# Minibinder variants against an NHL repeat-containing protein

Target, an NHL repeat-containing protein from Bdelloidea: MPSRLRTAPLWQEEMDVAVGSINSIAHSVCMLMKIKQSTSLTGGITAQGDRLDQLNEPHFLFVDRDHLYVSDDHNHRVMKWLKSAKEGVVVAGGRGEGDALTQLHWSNGVIVDQLGTVYVVDLGNHRIMCWPQEAKQGTIIVGGNGLGNQANQLIYPTGLSLDRQNNFYVAEMNNHRVQRFSMN

Starting binder: ESGRLDVEIESLDMERIRIDENTIIVRIRIYVRLNGRRYLLVDYLLYRRNDDGKLVKVSIIIRVIDLDDDDLDVEVYELDPNGRLVRRYR

This is the structural model for those sequences.
């Protein structure tokens, strides 16, 4: 009975389920927002668009006590909203679709740390970006080396989470795996 | 006033239910206030083992209950594993 094989597969499987379940919370809340906003699309007011009071296909969010962060997928940006604010503020991306450090391509999973640093999945560029508070551009922290399954590559990353030890967990669509990255 | 977002997750709980060695259901109940109105989302995540032996999420069913609606109608939605809406039921 090879003991080393049991340790790795079981650990990864539990993390895969945990990350996928946490990401589904964001998906269902974002779906609620889309459904309840879109039911008021009569008479010319629209929830869909690229203005600061509009969103386009949001699928992920992060909530802290005073703020809502929404990954505004088809507008290639992450928005930050103060509770009850009329308009959001762009905190990542928002400079058009692209692979420059100021840009995103289909923003997906988003988390924010205690310093206000935004970590966002840049699905179309197969990378995870980091935007410190007030930063004018992001930094690639994982991926950005082309599509693939090499250690420095990602394949359609979607979900993102942190554990209590500040380890990043990245879920990949179609690869059915979770990769762990330590922040030390 | 369009595009205004005021959302708060008031509470949630999560339960893992192992059906058999190849199947897990995760149920998540999420109490959400959206623009002052209260909703309960009950998510059912179905995980099944694929041909490679890995557990993968294969379907998501979400029941949406408007807690401030006197009729308490339940809407049911299905999402793909990446959170995209696939189907609406009543």
């Amino acid at each position: 009975m090879p003991s080393r094989l049991r340790t790795a597969p079981l650990w990864q499987e539990e993390m895969d389920v945990a990350v996928g379940s946490i990401n589904s919370i964001a998906h269902s809340v974002c779906m609620l927002m889309k459904i309840k906003q879109s039911t008021s699309l009569t008479g010319g007011i629209t929830a869909q668009g690229d203005r600061l009071d509009q969103l386009n296909e949001p699928h992920f969010l992060f909530v802290d006590r005073d703020h809502l962060y929404v990954s505004d997928d088809h507008n290639h940006r992450v928005m930050k909203w103060l509770k009850s604010a009329k308009e959001g503020v762009v905190v990542a991306g928002g400079r058009g679709e692209g692979d420059a450090l100021t840009q995103l391509h289909w923003s997906n999973g988003v988390i924010v740390d205690q310093l206000g640093t935004v970590y966002v999945v840049d699905l179309g560029n197969h990378r995870i970006m980091c935007w410190p508070q007030e930063a004018k551009q992001g930094t690639i922290i994982v991926g950005g080396n082309g599509l693939g399954n090499q250690a420095n590559q990602l394949i359609y990353p979607t979900g993102l989470s942190l554990d209590r030890q500040n380890n990043f967990y990245v879920a990949e669509m179609n690869n059915h795996r979770v990769q762990r990255f330590s922040m030390n | 006033e369009s595009g205004r977002l005021d959302v708060e997750i008031e509470s949630l709980d999560m339960e893992r239910i192992r059906i058999d060695e190849n199947t897990i259901i995760v149920r998540i109940r999420i109490y959400v206030r959206l623009n002052g109105r209260r909703y309960l989302l009950v998510d059912y995540l179905l995980y099944r083992r694929n041909d490679d032996g890995k557990l993968v999420k294969v379907s998501i069913i979400i029941r949406v209950i408007d807690l401030d609606d006197d009729d308490l109608d339940v809407e049911v939605y299905e999402l793909d594993p990446n959170g995209r809406l696939v189907r609406r039921y009543r």

All structures and effects on binding are computed from a model of the interface, not measured.

Step 1. Given L45F, the variant is expected to bind less well than the starting design, our first reference. On binder strand 3, L45 lies against S21 and S24 of a target helix. The variant cannot be placed reliably, perhaps because a ring is too bulky this close to the helix.

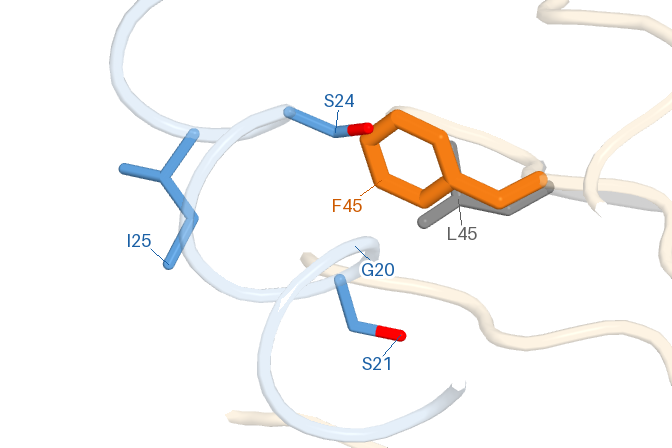
L45F overlaid on the reference pose near target S21 and S24, with the old side chain gray, the new one orange and target residues blue. Each close-up shows one of several predicted models, with close polar atoms joined by dashes; the discussion ignores those that don't recur across predictions.

Step 2. In our screen, R49V is predicted to weaken binding. R49, on strand 3, forms a salt bridge with target E13. Valine is short and uncharged, so losing that pairing may be why no dependable pose emerges.

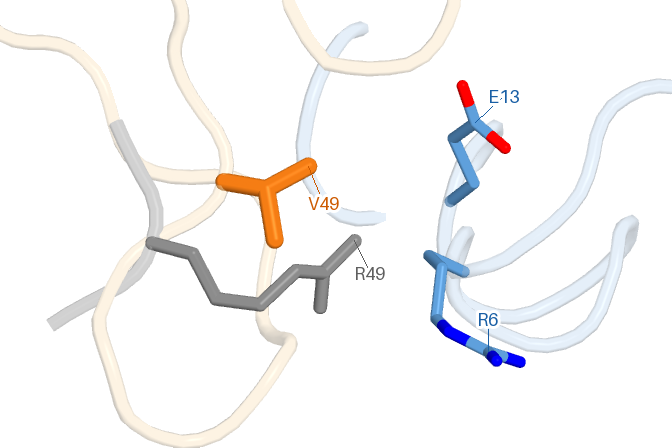
R49V near target R6 and E13.

Step 3. There is reason to expect that L34Q, G83N and R84H together make binding weaker. L34 on strand 2 rests on target L32, M33 and K36, while the binder's loop residues G83 and R84 lie by target H59. A polar glutamine may suit the largely hydrophobic patch poorly, but the pose is uncertain and no substitution is isolated.

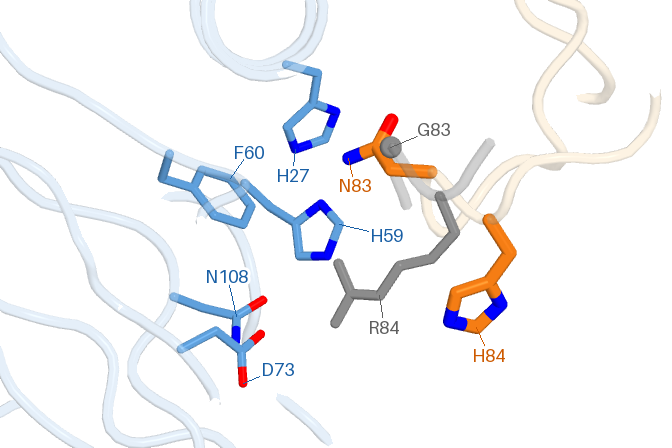
R84H and G83N overlaid on the reference pose near target H27 and H59.

Step 4. After R4K, Y39F and R49K, modelled binding deteriorates. In the reference, loop residue R4 hydrogen-bonds to the backbone of target S84, Y39 covers target L32 and K36, and R49 pairs with target E13. Charge and aromaticity survive, yet the pose becomes unreliable, suggesting that side-chain reach or hydrogen bonding matters.

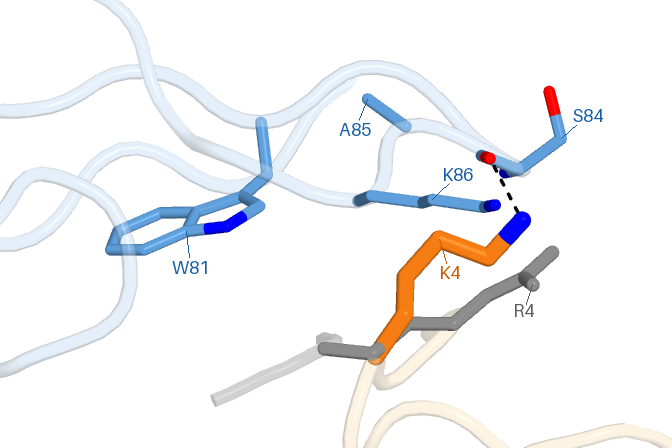
R4K near target W81, S84 and K86.

Step 5. The binder with E1M, R4E and L55F is a far stronger predicted hit and becomes the reference. Residue 1 now grazes target S40 instead of K86. E4 stays against target S84 without the backbone hydrogen bond, and F55 on strand 4 keeps leucine's contacts with target E13 and V17. Binder N35 gains a hydrogen bond to target Q37, and binder V56 meets target N175. Glutamate may suit a target loop carrying K83 and K86, though this step cannot apportion credit.

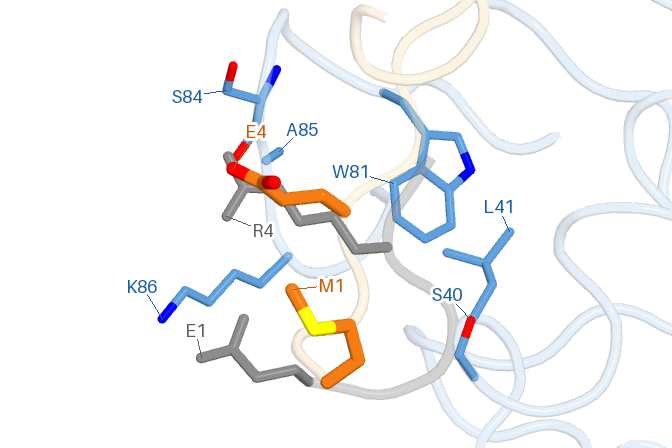
R4E and E1M near target S40, S84 and K86.

Step 6. If R16A, I28L and F55W are introduced, the predicted verdict is severe impairment. Residue 16 stays marginal, L28 on strand 2 trades target S21 and I25 for S24, and W55 adds a hydrogen bond to target E13. Binder M14 leaves target S21, and binder Y47 and K54 lose hydrogen bonds to the target backbone. These scattered losses suggest a shifted fit.

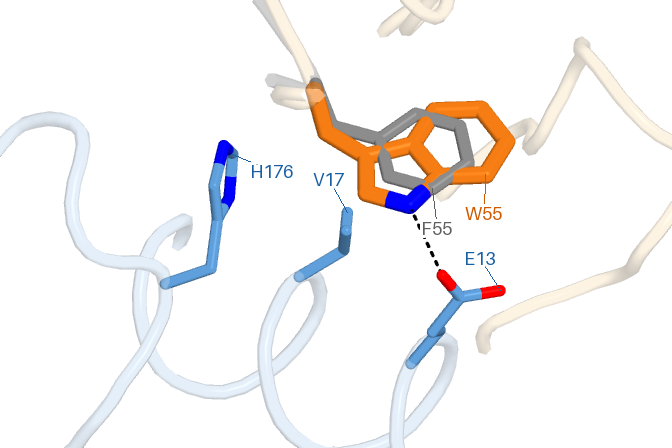
F55W near target E13, V17 and H176, with the old binder overlaid on the new pose.

Step 7. Given Y39E, Y47V and K54N, the variant is expected to fall far short of the reference. Y47 on strand 3 hydrogen-bonds to target V17 and S21, and K54 on strand 4 to the backbone of target N175 and H176. No trustworthy pose results, plausibly because these bonds and the aromatic packing of binder Y39 are disturbed together.

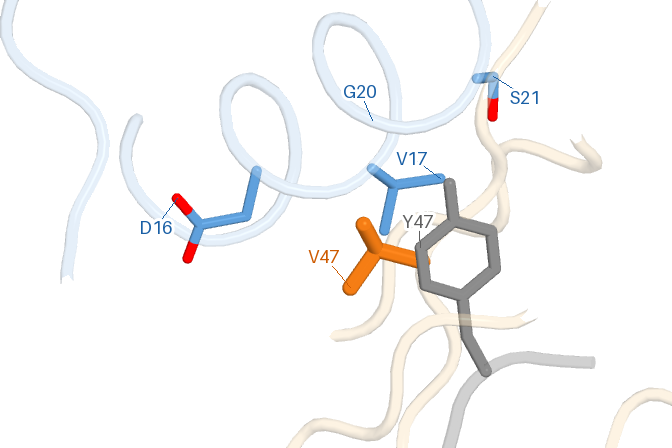
Y47V overlaid on the reference pose near target V17 and S21.

Step 8. In our screen, Y39R, L41Y and K57Q are predicted to weaken binding sharply. L41 on strand 3 nestles among target S28, V29 and L32, and binder K57 hydrogen-bonds to target G20 and S24. With the pose unresolved, we can only suspect crowding by tyrosine, lost lysine bonds, or repulsion between arginine and target K36.

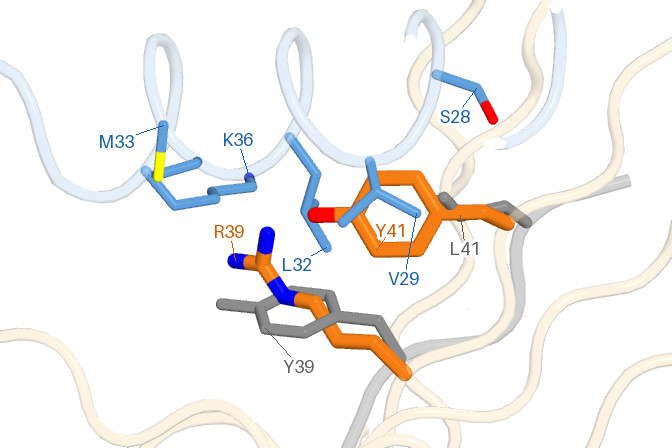
L41Y and Y39R overlaid on the reference pose near target S28, V29, L32 and K36.

Step 9. There is reason to expect that Y47L makes binding weaker. Leucine still touches target V17 but cannot supply tyrosine's hydrogen bonds. The salt bridge from R49 to target E13 also goes, as do hydrogen bonds from binder K54 and K57. New contacts from binder R16 and I24 apparently do not compensate.

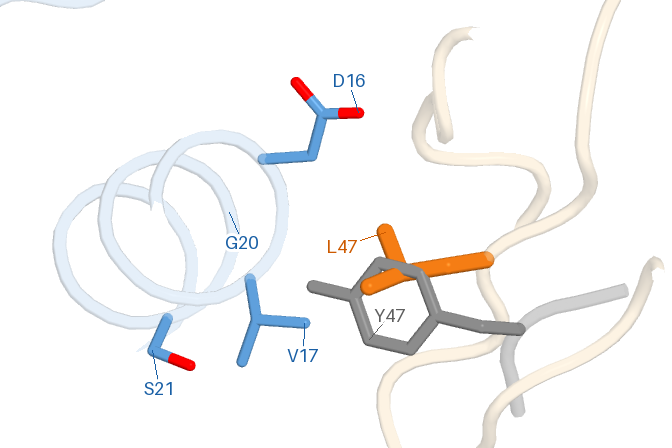
Y47L near target V17, G20 and S21.

Step 10. After D43V, Y47F and I62L, computed binding deteriorates greatly. D43 on strand 3 hydrogen-bonds to target S28, and I62 on strand 4 sits against target S28 and M31. The variant has no settled placement. Removing the polar groups at binder positions 43 and 47 is a plausible cause, though leucine's different shape may contribute.

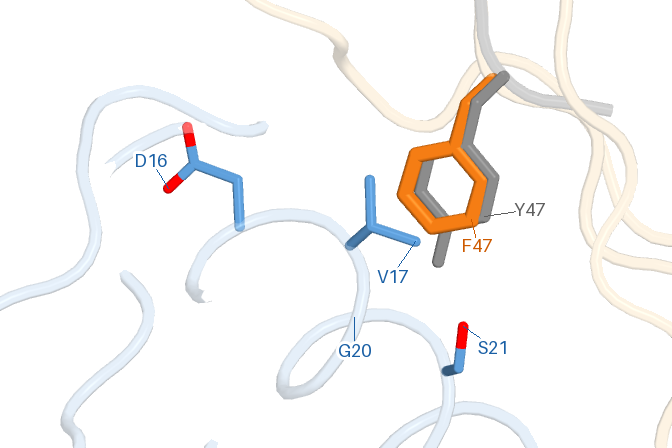
Y47F overlaid on the reference pose near target V17 and S21.

Step 11. The binder with L5F, F55W and K57S is a far weaker predicted hit. Loop residue L5 tucks against target L68 and W81, and F55 against target E13 and V17. Both grow, while serine probably cannot reach lysine's partners, target G20 and S24. The model is too uncertain to separate these effects.

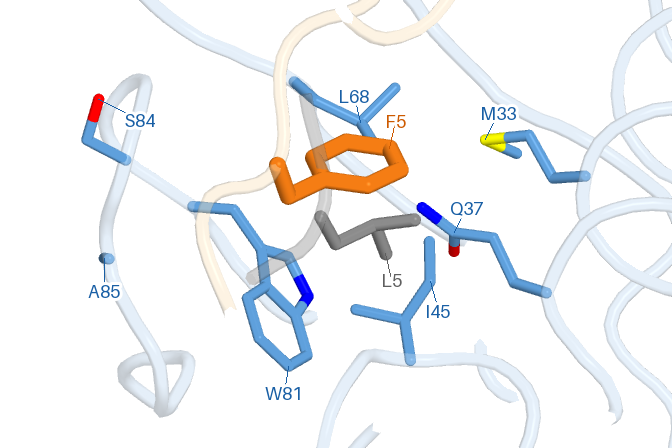
L5F near target M33, L68 and W81.

Step 12. If I9V is introduced, the predicted verdict is severe impairment. I9 on strand 1 only brushes target V29 and V63, yet trimming one methyl group leaves no reliable pose. The contacts do not explain so large an effect.

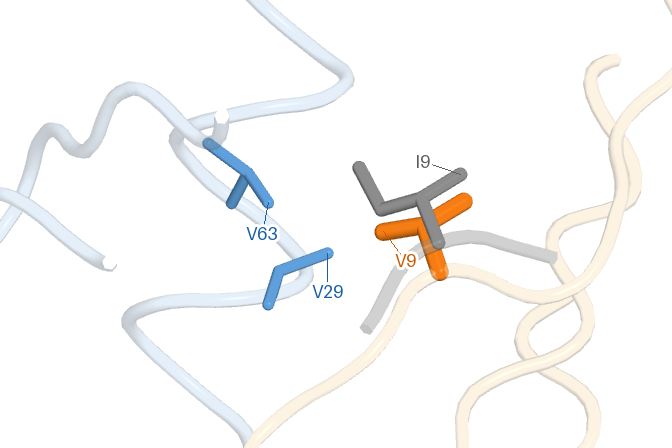
I9V near target V29 and V63.

Step 13. Given F55L, the variant is expected to surpass the reference in binding, and it becomes the new reference. The restored leucine touches target E13 and V17 as phenylalanine does, and binder R16 now rests on V17 too. The smaller side chain may leave its neighbors more room. The gain in step 5 therefore appears to come from E1M, R4E or both.

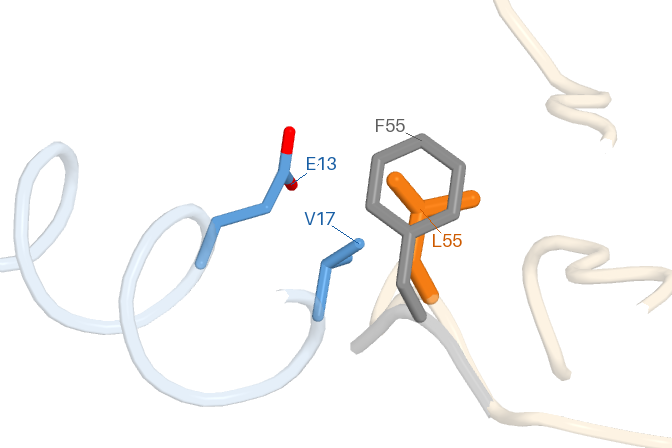
F55L near target E13 and V17.

Step 14. In our screen, R16Q is predicted to weaken binding greatly. R16 on strand 1 forms a salt bridge with target E14 and leans on target V17, whereas glutamine keeps only the latter contact. Binder M14 also leaves target S21. The charge pair seems important, and a new one between binder R18 and target E13 does not make up for it.

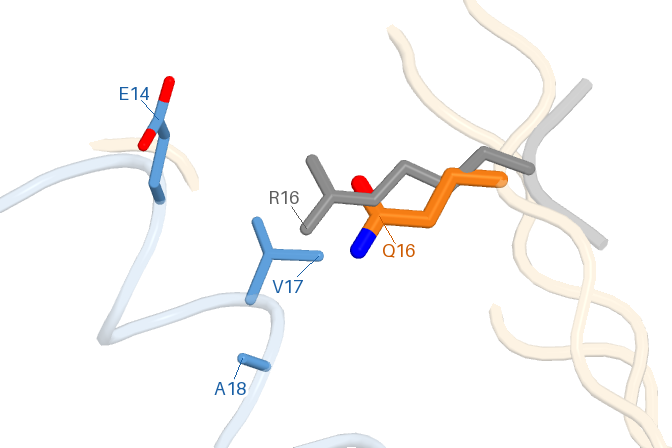
R16Q near target E14, V17 and A18.

Step 15. There is reason to expect that R16E, V56Q and V64R make binding much weaker. On strand 4, V56 contacts target N175, and V64 skirts target M31, L32 and K36. The variant's placement is doubtful. Like charges could be responsible, with glutamate facing target E14 and arginine near target K36.

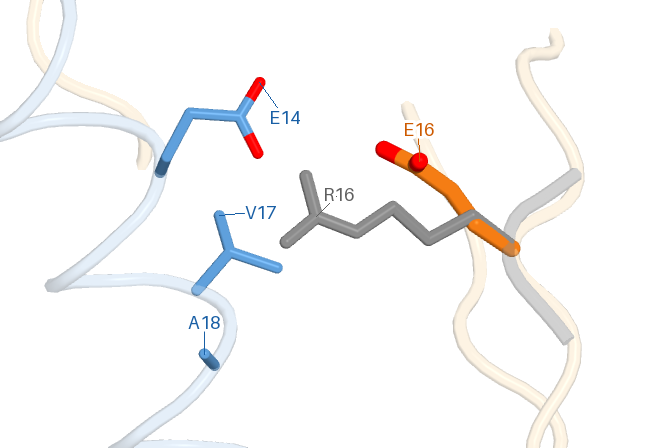
R16E overlaid on the reference pose near target E14 and V17.

Step 16. After R49N, modelled binding deteriorates. Asparagine gives up the salt bridge to target E13 and finds no lasting partner, although the backbone of binder G83 gains a hydrogen bond to target H59. As in step 2, a short neutral residue seems a poor replacement for arginine.

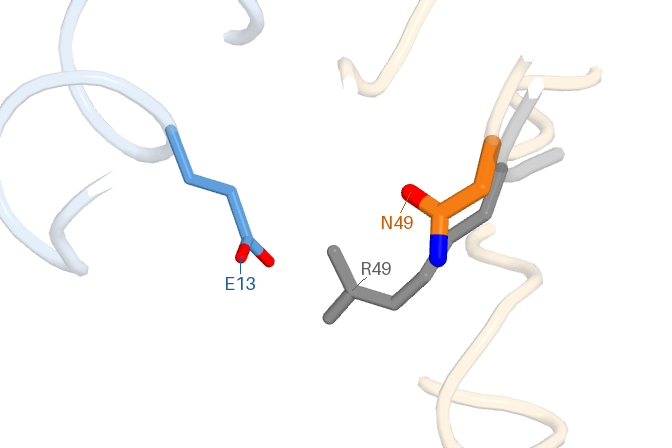
R49N near target E13.

Step 17. The binder with L5F is a far weaker predicted hit. Leucine fits against target L68 and W81, whereas phenylalanine yields no convincing pose, perhaps for lack of room. This substitution could by itself account for the loss in step 11.

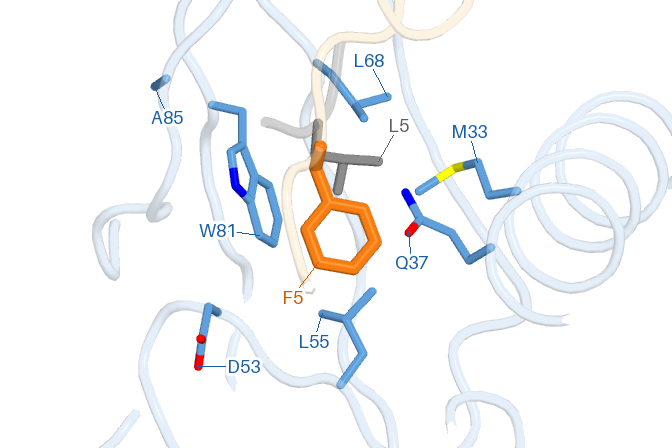
L5F near target M33, Q37, L68 and W81.

Step 18. If I9V is introduced into the current reference, the predicted verdict is again severe impairment. Valine grazes target V29 but no longer V63. Binder R16 loses its salt bridge to target E14, and binder V56 and K57 release target N175, while binder R84 gains a hydrogen bond to target H59. Isoleucine may help seat the whole sheet, although its own light contacts explain little.

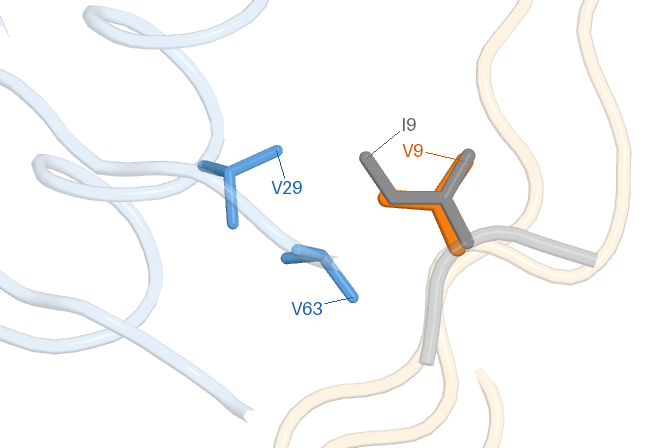
I9V beside target V29 and V63.

The best design is the step 13 variant, which differs from the start by E1M and R4E and is predicted to bind far better.

Final binder: MSGELDVEIESLDMERIRIDENTIIVRIRIYVRLNGRRYLLVDYLLYRRNDDGKLVKVSIIIRVIDLDDDDLDVEVYELDPNGRLVRRYR

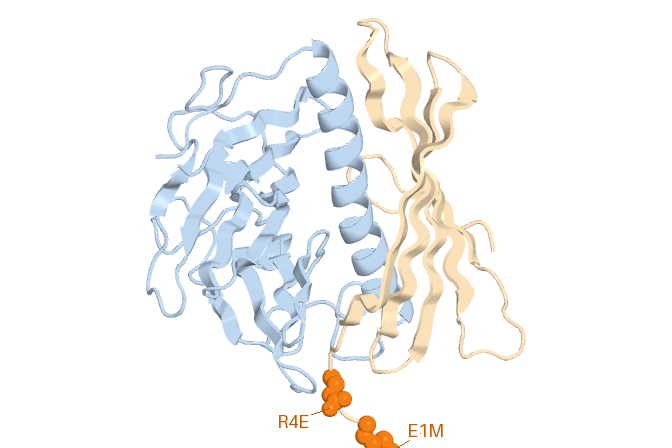
The final complex, with the target pale blue, the binder pale orange and the side chains changed by E1M and R4E as orange spheres.

The predictions favor a sheet that lays aliphatic side chains along the target's helical surface from V17 to M33. Single substitutions support isoleucine over valine at binder position 9, and leucine over phenylalanine at 45, 55 and loop position 5. Binder I28, L34, Y39, L41 and I62 extend this packing, though they are varied only in combinations.

Among polar contacts, the predictions favor arginines at binder positions 16 and 49, opposite target E14 and E13, and tyrosine at 47 to hydrogen-bond with target V17 and S21. Binder D43, K54 and K57 add hydrogen bonds whose individual worth is untested, and binder M1 and E4 are favored as a pair. The changes predicted to be best avoided are aromatic rings at those leucine sites, a shorter residue 9, and loss of either arginine's charge or the hydrogen bonds of Y47.